The target is Ribonuclease 3 from Porphyromonas.

Target sequence: MLSDILGFKPSRIAFYELAFRHSSCSLVDDEGYRLNNERLEFLGDSVLATAISGYLYRQHPHWDEGDMSQRRSAIVKRQINNVVAKKLRLDRFLIVRGEISQMSSDIMGNTLEALIGAIYLDKGYQAAEKFVLTRFIPVFHELEDSLTDTTTNYKSLLLEWAQKHHLNLEFRLISEPKRAHGHFNYAVFVDGHRIGSGIGMNKKEAHQNAAHDALEKLKRARDYRQKKKSSSSSEPE

Starting nanobody, numbered sequentially along the chain: QLQLVESGGGLVQAGGSMRLSCAASRNISDFVVGWHRQAPGKQRELVAKIVFGFLKYADSVKGRFTISRDNTKNTVYLQMNSLKVEDTAVYYCAAYDFYEGESYWGQGTQVTVSS

The predicted pose of the binder on its target:
Amino acid sequence: MLSDILGFKPSRIAFYELAFRHSSCSLVDDEGYRLNNERLEFLGDSVLATAISGYLYRQHPHWDEGDMSQRRSAIVKRQINNVVAKKLRLDRFLIVRGEISQMSSDIMGNTLEALIGAIYLDKGYQAAEKFVLTRFIPVFHELEDSLTDTTTNYKSLLLEWAQKHHLNLEFRLISEPKRAHGHFNYAVFVDGHRIGSGIGMNKKEAHQNAAHDALEKLKRARDYRQKKKSSSSSEPE
Amino acid sequence: QLQLVESGGGLVQAGGSMRLSCAASRNISDFVVGWHRQAPGKQRELVAKIVFGFLKYADSVKGRFTISRDNTKNTVYLQMNSLKVEDTAVYYCAAYDFYEGESYWGQGTQVTVSS
């Protein structure tokens, strides 16, 4: 149940029970302090932001700080936290007074942050980072790719682009994980020139992220050229 | 299960403005929403979408079009300014229910930009 969501068996169950305890159901300890998920939410917010920053740093080694900051702002939003929490069905574990369906959706996202805080305290940063990479990031990408006329498969999009332009596309392994929980790192090349890179928990994810990076860079290059030409009728790159 | 109905299309002179509306039959606050368009003989293309405050626009409409939503009215808007003949198309409202994995589309509304 909870372990299916986490991808591991909890060691210190008390942290998770606390993470799911909304302030409306606060307990009071022997010393008179309120026990609820708010302190874990505070911690989890920072852990999530760190994991996303690390992901962007490794995923996009050629982005400047401004690019990474803008992208992080798009990923780390209250509304995205709420969607991820709903996708994971965290409502099933929530200890709250009243009906969740009639409450602010922010309770769900706050619970996700508290859960991340609990994972951090129980299993350390690497476990929390893996949770973010495997449970949070894919949801964001699905949302970002929704309602496009193109497929959600960035690798396929990049392959179609390369075929259309008669270019040779190659994905090259940069590094393999040394452990089961490590990352694959791939770079993608066009006619021998590196145009993108990406990491993932498996080859498929790393290829998708490398292709996504390449497509973003091609889009930027097209936007720069369009700005200089003032043309409104250009083909996608 | 979810119905989307576009309105506000019609004929407009180049350089003019137009506002499209999309009424949803129920609450779509948790949905990704957007507008697509299909010109005669062309493939349907994304115009603009909202992913929970993150806005994305097609390059061809950046600076001219603005997508917005009013969750209290279950309505999505597309404000189109500085219209060009190239903007002539059928405009479709779309919504994506991430939780169920379902996309919903309206019937479309014709926008015709005359020179």
């Amino acid at each position: 149940m909870l372990s299916d969501i986490l991808g591991f068996k909890p060691s210190r169950i008390a942290f998770y029970e606390l993470a799911f305890r909304h302030s409306s159901c606060s307990l009071v300890d022997d010393e008179g302090y309120r026990l609820n998920n708010e302190r874990l939410e505070f911690l989890g917010d920072s852990v999530l932001a760190t994991a996303i920053s690390g992901y962007l740093y490794r995923q996009h080694p050629h982005w400047d700080e401004g690019d990474m900051s803008q992208r992080r702002s798009a990923i780390v939003k209250r509304q995205i936290n709420n969607v991820v929490a709903k996708k994971l069905r965290l409502d099933r574990f929530l200890i709250v007074r009243g009906e969740i369906s009639q409450m602010s959706s922010d309770i769900m996202g706050n619970t996700l942050e508290a859960l991340i805080g609990a994972i951090y305290l129980d299993k350390g940063y690497q476990a929390a980072e893996k949770f973010v990479l495997t449970r949070f990031i894919p949801v964001f990408h699905e949302l970002e790719d929704s309602l496009t006329d193109t497929t959600t498969n960035y690798k396929s999009l990049l392959l179609e682009w390369a075929q259309k332009h008669h270019l040779n596309l190659e994905f090259r392994l940069i590094s393999e994980p040394k452990r089961a929980h490590g990352h694959f790192n791939y770079a993608v090349f066009v006619d021998g020139h590196r145009i993108g890179s990406g990491i993932g928990m498996n080859k498929k994810e790393a290829h998708q992220n490398a292709a996504h990076d390449a497509l973003e860079k091609l889009k930027r290059a097209r936007d720069y050229r369009q700005k200089k030409k003032s043309s409104s009728s250009s083909e996608p790159e | 299960q979810l119905q989307l109905v576009e309105s506000g299309g019609g004929l407009v002179q180049a350089g003019g403005s137009m506002r499209l509306s999309c009424a949803a039959s129920r609450n779509i606050s948790d949905f990704v929403v957007g507008w697509h368009r299909q010109a005669p003989g062309k493939q349907r293309e994304l115009v603009a979408k909202i992913v929970f405050g993150f806005l994305k626009y097609a390059d061809s409409v950046k600076g001219r079009f603005t997508i917005s939503r009013d969750n209290t009215k279950n309505t999505v808007y597309l404000q189109m300014n500085s219209l060009k003949v190239e903007d002539t198309a059928v405009y479709y409202c779309a919504a994506y229910d991430f939780y169920e994995g379902e996309s919903y589309w309206g019937q479309g509304t014709q926008v015709t930009v005359s020179s």

All structures and outcomes here are computed predictions, with no affinity measurements behind them.

Q: How does the starting nanobody fare with Lys56→Asp in CDR2, plus Tyr96→Gln and Phe98→Glu in CDR3?

A: This candidate is strongly disfavored by the calculation and has no reliable bound position. In the start, Tyr96 hydrogen-bonds to the target's Glu142, Phe98 covers a largely nonpolar target patch including Val83, Val139 and Leu143, and Lys56 makes no lasting contact. Replacing both rings with polar groups probably spoils their packing, though no single change can be blamed.

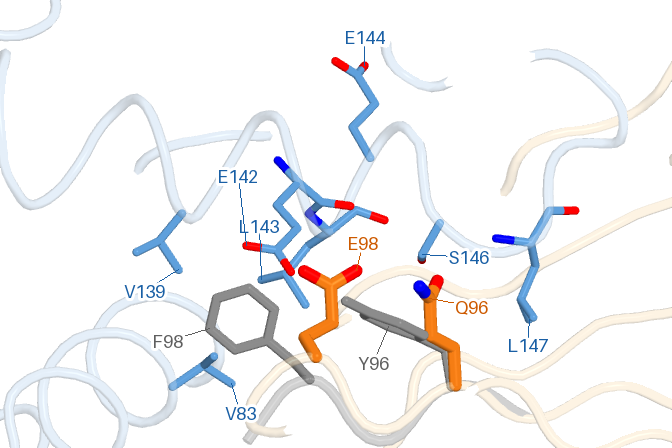
Phe98→Glu and Tyr96→Gln overlaid on the starting pose, with old side chains gray, new ones orange, and target residues including Val83, Glu142 and Leu143 blue. Dashes in these pictures mark polar contacts in a single prediction; some don't hold up in repeat predictions, and the text doesn't count them.

Q: What happens with Val33→Leu and Gly34→Ile in CDR1, together with Phe98→Arg?

A: The calculation heavily disfavors this set relative to the start and cannot place it with confidence. Binder residues Val33 and Gly34 only graze the target's Leu147. Larger side chains may crowd that spot, while arginine would bring a charge to the nonpolar patch under Phe98.

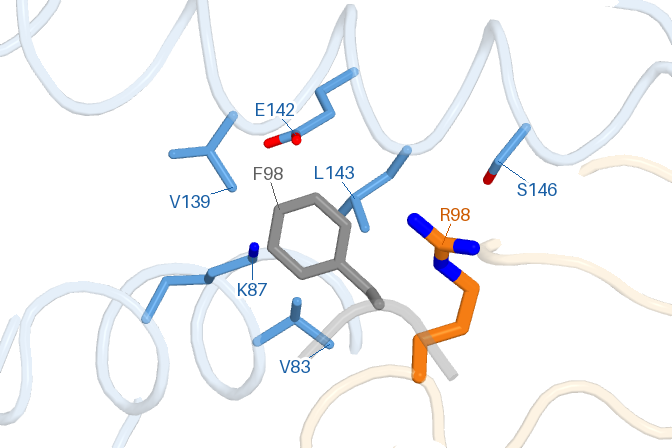
Phe98→Arg beside target residues Val83, Lys87, Glu142 and Leu143.

Q: What does Val51→Trp in CDR2 do alone?

A: It is sharply disfavored against the start. The binder's Val51 rests on the target's Leu143, and with tryptophan no convincing complex forms. The double ring is probably too bulky for the space.

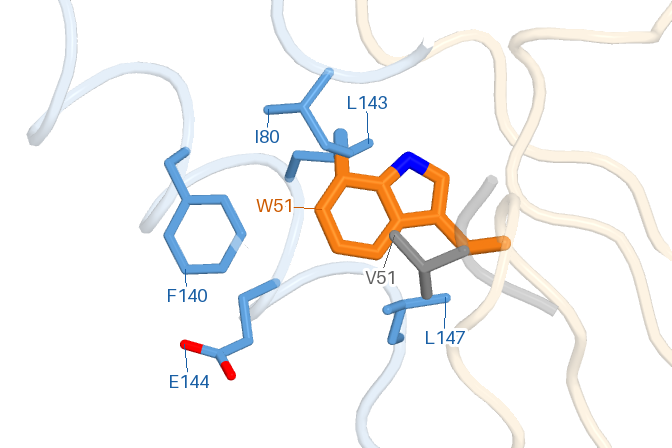
Val51→Trp among target residues Phe140, Leu143 and Glu144.

Q: How about Val32→Trp in CDR1 with Phe52→Leu in CDR2?

A: The pair is disfavored by a wide margin, leaving the start as the current lead. Val32 lies against the target's Leu147, while Phe52 spans the target's Gln79, Ile80, Val83 and Leu143. The candidate's placement is uncertain, but tryptophan may overfill one site, or leucine may cover too little of the other.

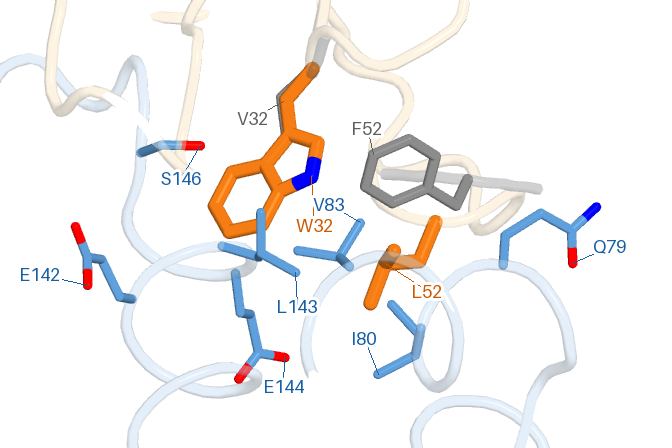
Phe52→Leu and Val32→Trp overlaid on the starting pose, near target residues Gln79, Ile80, Val83 and Leu143.

Q: What comes of Phe54→Tyr in CDR2 and Gly101→Arg in CDR3?

A: This candidate is favored by the calculation and becomes the current lead. Tyr54 keeps phenylalanine's contact with the target's Ala74 and also reaches Glu144. Where glycine has no regular partner, Arg101 forms a salt bridge with the target's Glu142, despite the like charge of nearby target Lys87. The binder's Val32 also gains contact with target Leu143. Better pairing with the acidic residues plausibly helps, but neither change is tested alone.

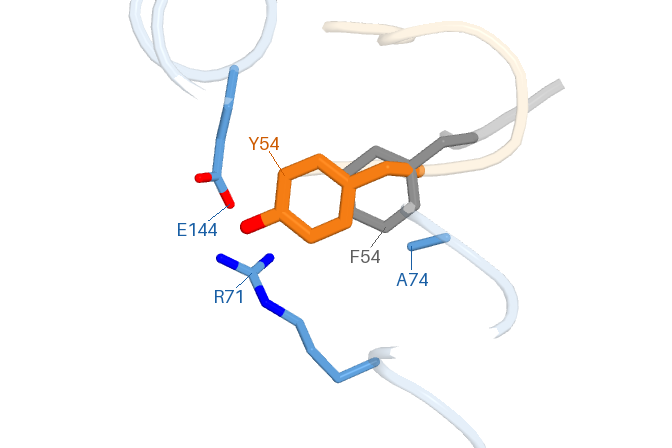
Phe54→Tyr with target residues Arg71, Ala74 and Glu144.

Q: How does the current lead respond to Phe98→Val?

A: The calculation strongly favors it, and Val98 is carried forward. Valine gives up the ring's contacts with the target's Val83 and Val139 but still meets Lys87, Glu142 and Leu143. A backbone hydrogen bond now links it to Lys87, and the binder's Tyr99 settles against that lysine too. The smaller nonpolar side chain seems to let CDR3 seat more snugly.

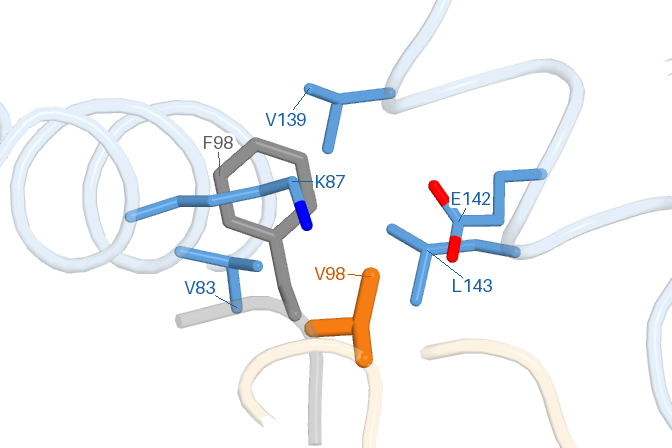
Phe98→Val with target residues Val83, Lys87, Val139, Glu142 and Leu143.

Q: What is the effect of Val51→Gly combined with Tyr99→Leu and Arg101→Pro in CDR3?

A: The combination is heavily disfavored, with no dependable binding arrangement. In the current lead, Val51 touches target Leu143, Tyr99 lies across target Val83, Lys86 and Lys87, and Arg101 pairs with target Glu142. Losing the valine side chain, the ring and the charge could each contribute.

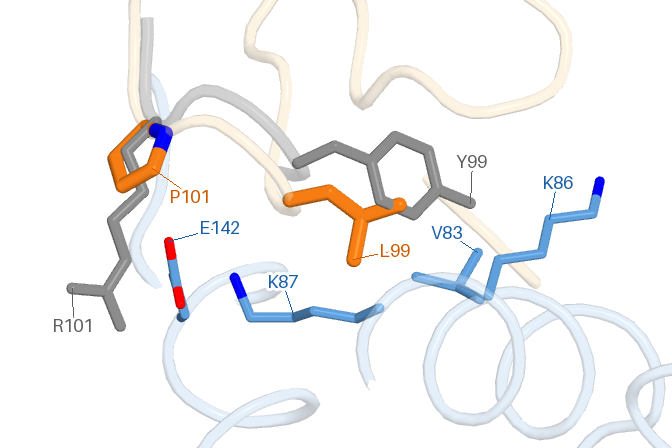
Tyr99→Leu and Arg101→Pro overlaid on the earlier pose, near target residues Val83, Lys86, Lys87 and Glu142.

Q: And Val51→Gly with Arg101→Pro, leaving Tyr99 in place?

A: This too is strongly disfavored against the current lead and lacks a trustworthy pose, so keeping the tyrosine is not enough. Glycine offers the target's Leu143 no side chain, while proline cannot form the salt bridge to target Glu142 and may distort CDR3.

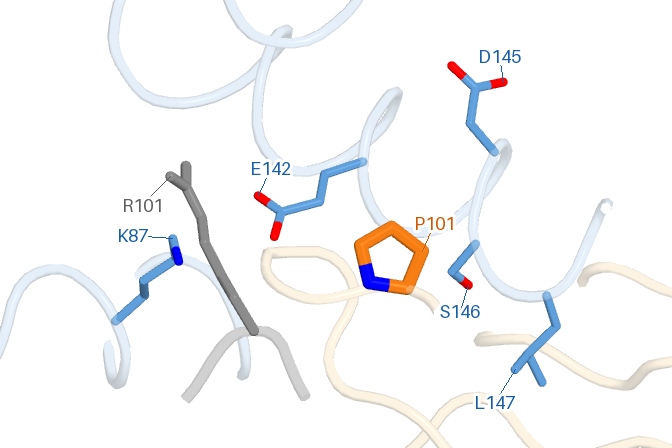
Arg101→Pro overlaid on the earlier pose, near target residues Lys87 and Glu142.

Q: Where does Tyr54→Arg stand on its own?

A: The calculation disfavors it by a large margin. In the current lead, Tyr54 leans on the target's Glu144 and hydrogen-bonds to it. Arginine might seem a natural partner for that glutamate, yet no credible complex emerges. The site may need an aromatic ring or tolerate positive charge poorly.

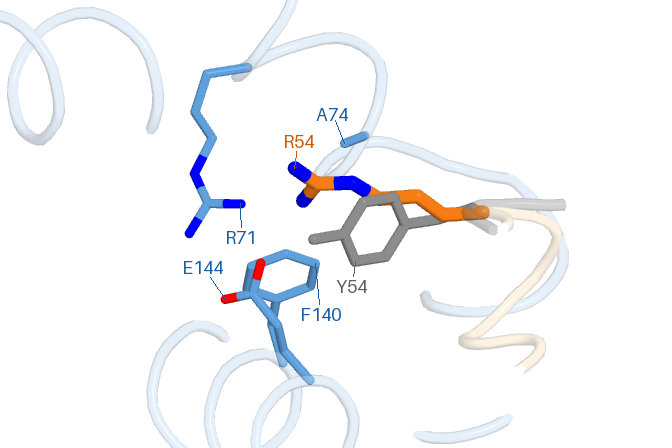
Tyr54→Arg overlaid on the earlier pose, near target residues Arg71, Ala74, Phe140 and Glu144.

Q: What follows from Val32→Gly, Tyr54→Lys and Arg101→Asp?

A: Together they are sharply disfavored, and the binder's position is unresolved. Glycine removes the side chain that meets the target's Leu143 and Leu147, and lysine again trades the ring at binder position 54 for a positive charge. Aspartate would face target Glu142 with a like charge, probably turning attraction into repulsion.

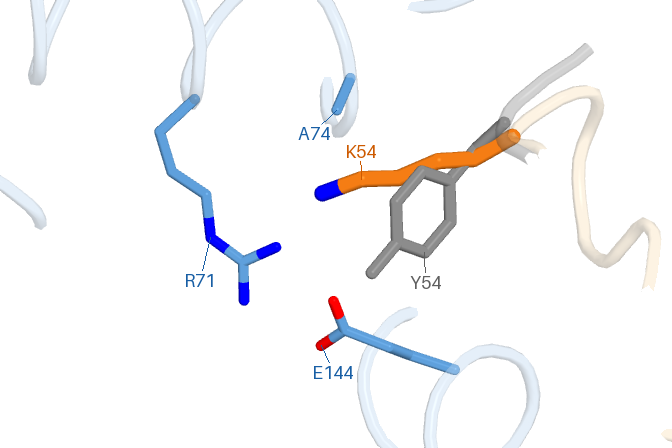
Tyr54→Lys overlaid on the earlier pose, near target residues Arg71, Ala74 and Glu144.

Q: How does Val32→Ile fare alongside Ala95→Met and Val98→Phe in CDR3?

A: This candidate is strongly disfavored by the calculation. Ile32 meets the target's Ser146 instead of Leu143, while Met95, like alanine, only brushes target Leu147. Phe98 regains target Val83 and Val139 but loses the backbone hydrogen bond with Lys87. Elsewhere, the binder's Phe52 leaves target Gln79 and Ile80, and Tyr96 loses its hydrogen bond to target Glu142. The added bulk appears to shift the binder, consistent with the earlier preference for Val98.

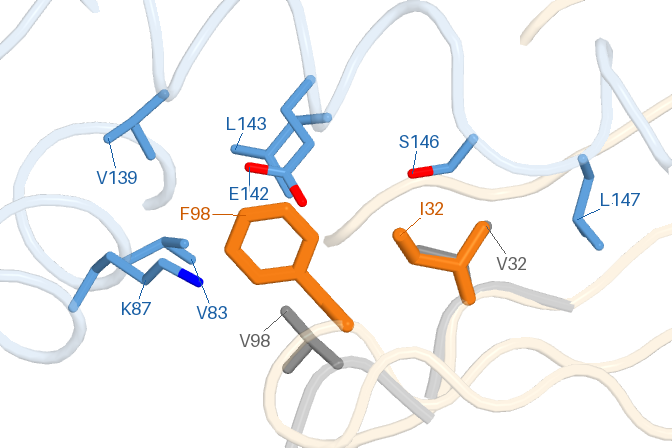
Val98→Phe and Val32→Ile, with the old binder overlaid on the new pose, near target residues Val83, Lys87, Leu143 and Leu147.

Q: What about Asp30→Asn in CDR1, with Val51→Ala and Tyr99→Lys?

A: The calculation heavily disfavors the trio and finds no well-defined complex. Neutral asparagine cannot keep Asp30's salt bridge with the target's Lys86, and alanine offers target Leu143 less surface. Lysine replaces a ring lying against target Lys86 and Lys87, so charge repulsion is a likely contributor.

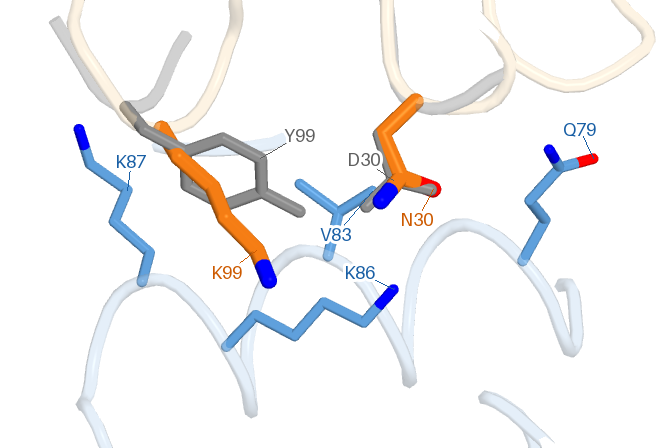
Tyr99→Lys and Asp30→Asn overlaid on the earlier pose, near target residues Val83, Lys86 and Lys87.

Q: What results from Ser29→Thr in CDR1, Val51→Met in CDR2 and Ser103→Glu in CDR3?

A: The set is favored by the calculation, and all three changes enter the current lead. Met51 extends valine's contact with the target's Leu143 to Phe140 and Glu144. Glu103 rests against target Leu147, which serine only skims, while binder position 29 still has no consistent partner. The gain comes even though Tyr54 loses its contacts with target Glu144. Flexible methionine may fill space that rigid tryptophan cannot fit, but its contribution is not isolated.

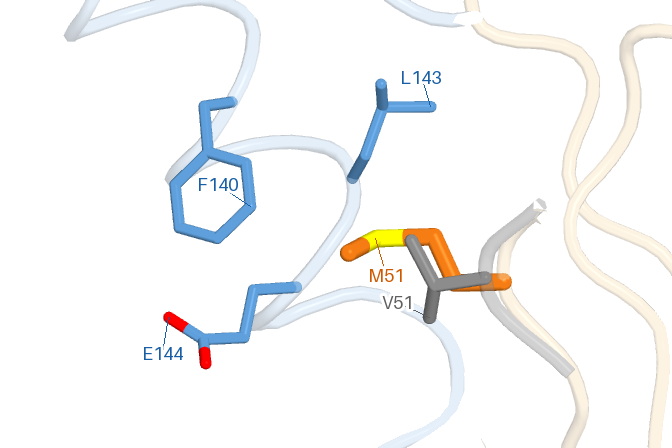
Val51→Met with target residues Phe140, Leu143 and Glu144.

Q: How do Asp30→Val, Met51→Leu and Arg101→Asn compare with the current lead?

A: They are disfavored by a wide margin, and the candidate cannot be reliably placed. In the current lead, Asp30 forms a salt bridge with target Lys86, and Arg101 pairs with target Glu142 and Glu160. Neutral replacements forfeit those pairings, and branched leucine may not match methionine's reach toward target Phe140.

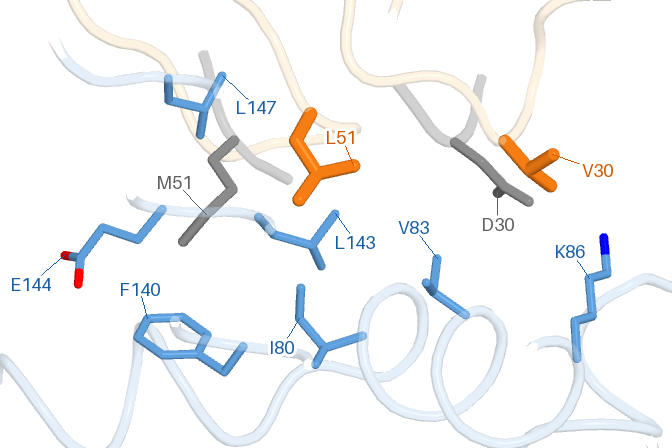
Met51→Leu and Asp30→Val with target residues Val83, Lys86, Phe140 and Leu143.

The best design overall carries Ser29→Thr, Val51→Met, Phe54→Tyr, Phe98→Val, Gly101→Arg and Ser103→Glu. It is strongly favored over the start, and its interface is predicted with confidence.

Final sequence: QLQLVESGGGLVQAGGSMRLSCAASRNITDFVVGWHRQAPGKQRELVAKIMFGYLKYADSVKGRFTISRDNTKNTVYLQMNSLKVEDTAVYYCAAYDVYEREEYWGQGTQVTVSS

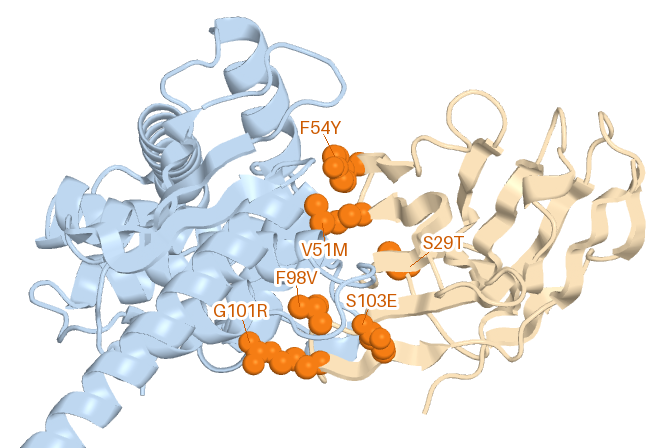
The whole final complex, with the target pale blue, the binder pale orange, and side chains that differ from the start as orange spheres.

Against this target, the predictions favor a closely fitted nonpolar center around its Leu143 and Leu147, supplied by the binder's Val32, Met51, Ala94, Tyr96 and Val98. The clearest single gain is valine over phenylalanine at 98. Aromatic rings flank this center, with Phe52 on target Gln79, Ile80 and Val83, and Tyr99 along target Lys86 and Lys87. Complementary charges complete it: an acid at binder position 30 for target Lys86, and arginine at 101 for target Glu142 and Glu160. The binder's His36, Leu46 and Lys49, never varied, add backbone-mediated hydrogen bonds along the target stretch from Glu144 to Asp149.

The predictions argue most directly against tryptophan at binder position 51 and arginine in place of the ring at 54. Combined changes also caution against glycine or extra bulk at 32, very small residues at 51, charges at 98, losing the rings at 52, 96 or 99, and removing the charges at 30 and 101.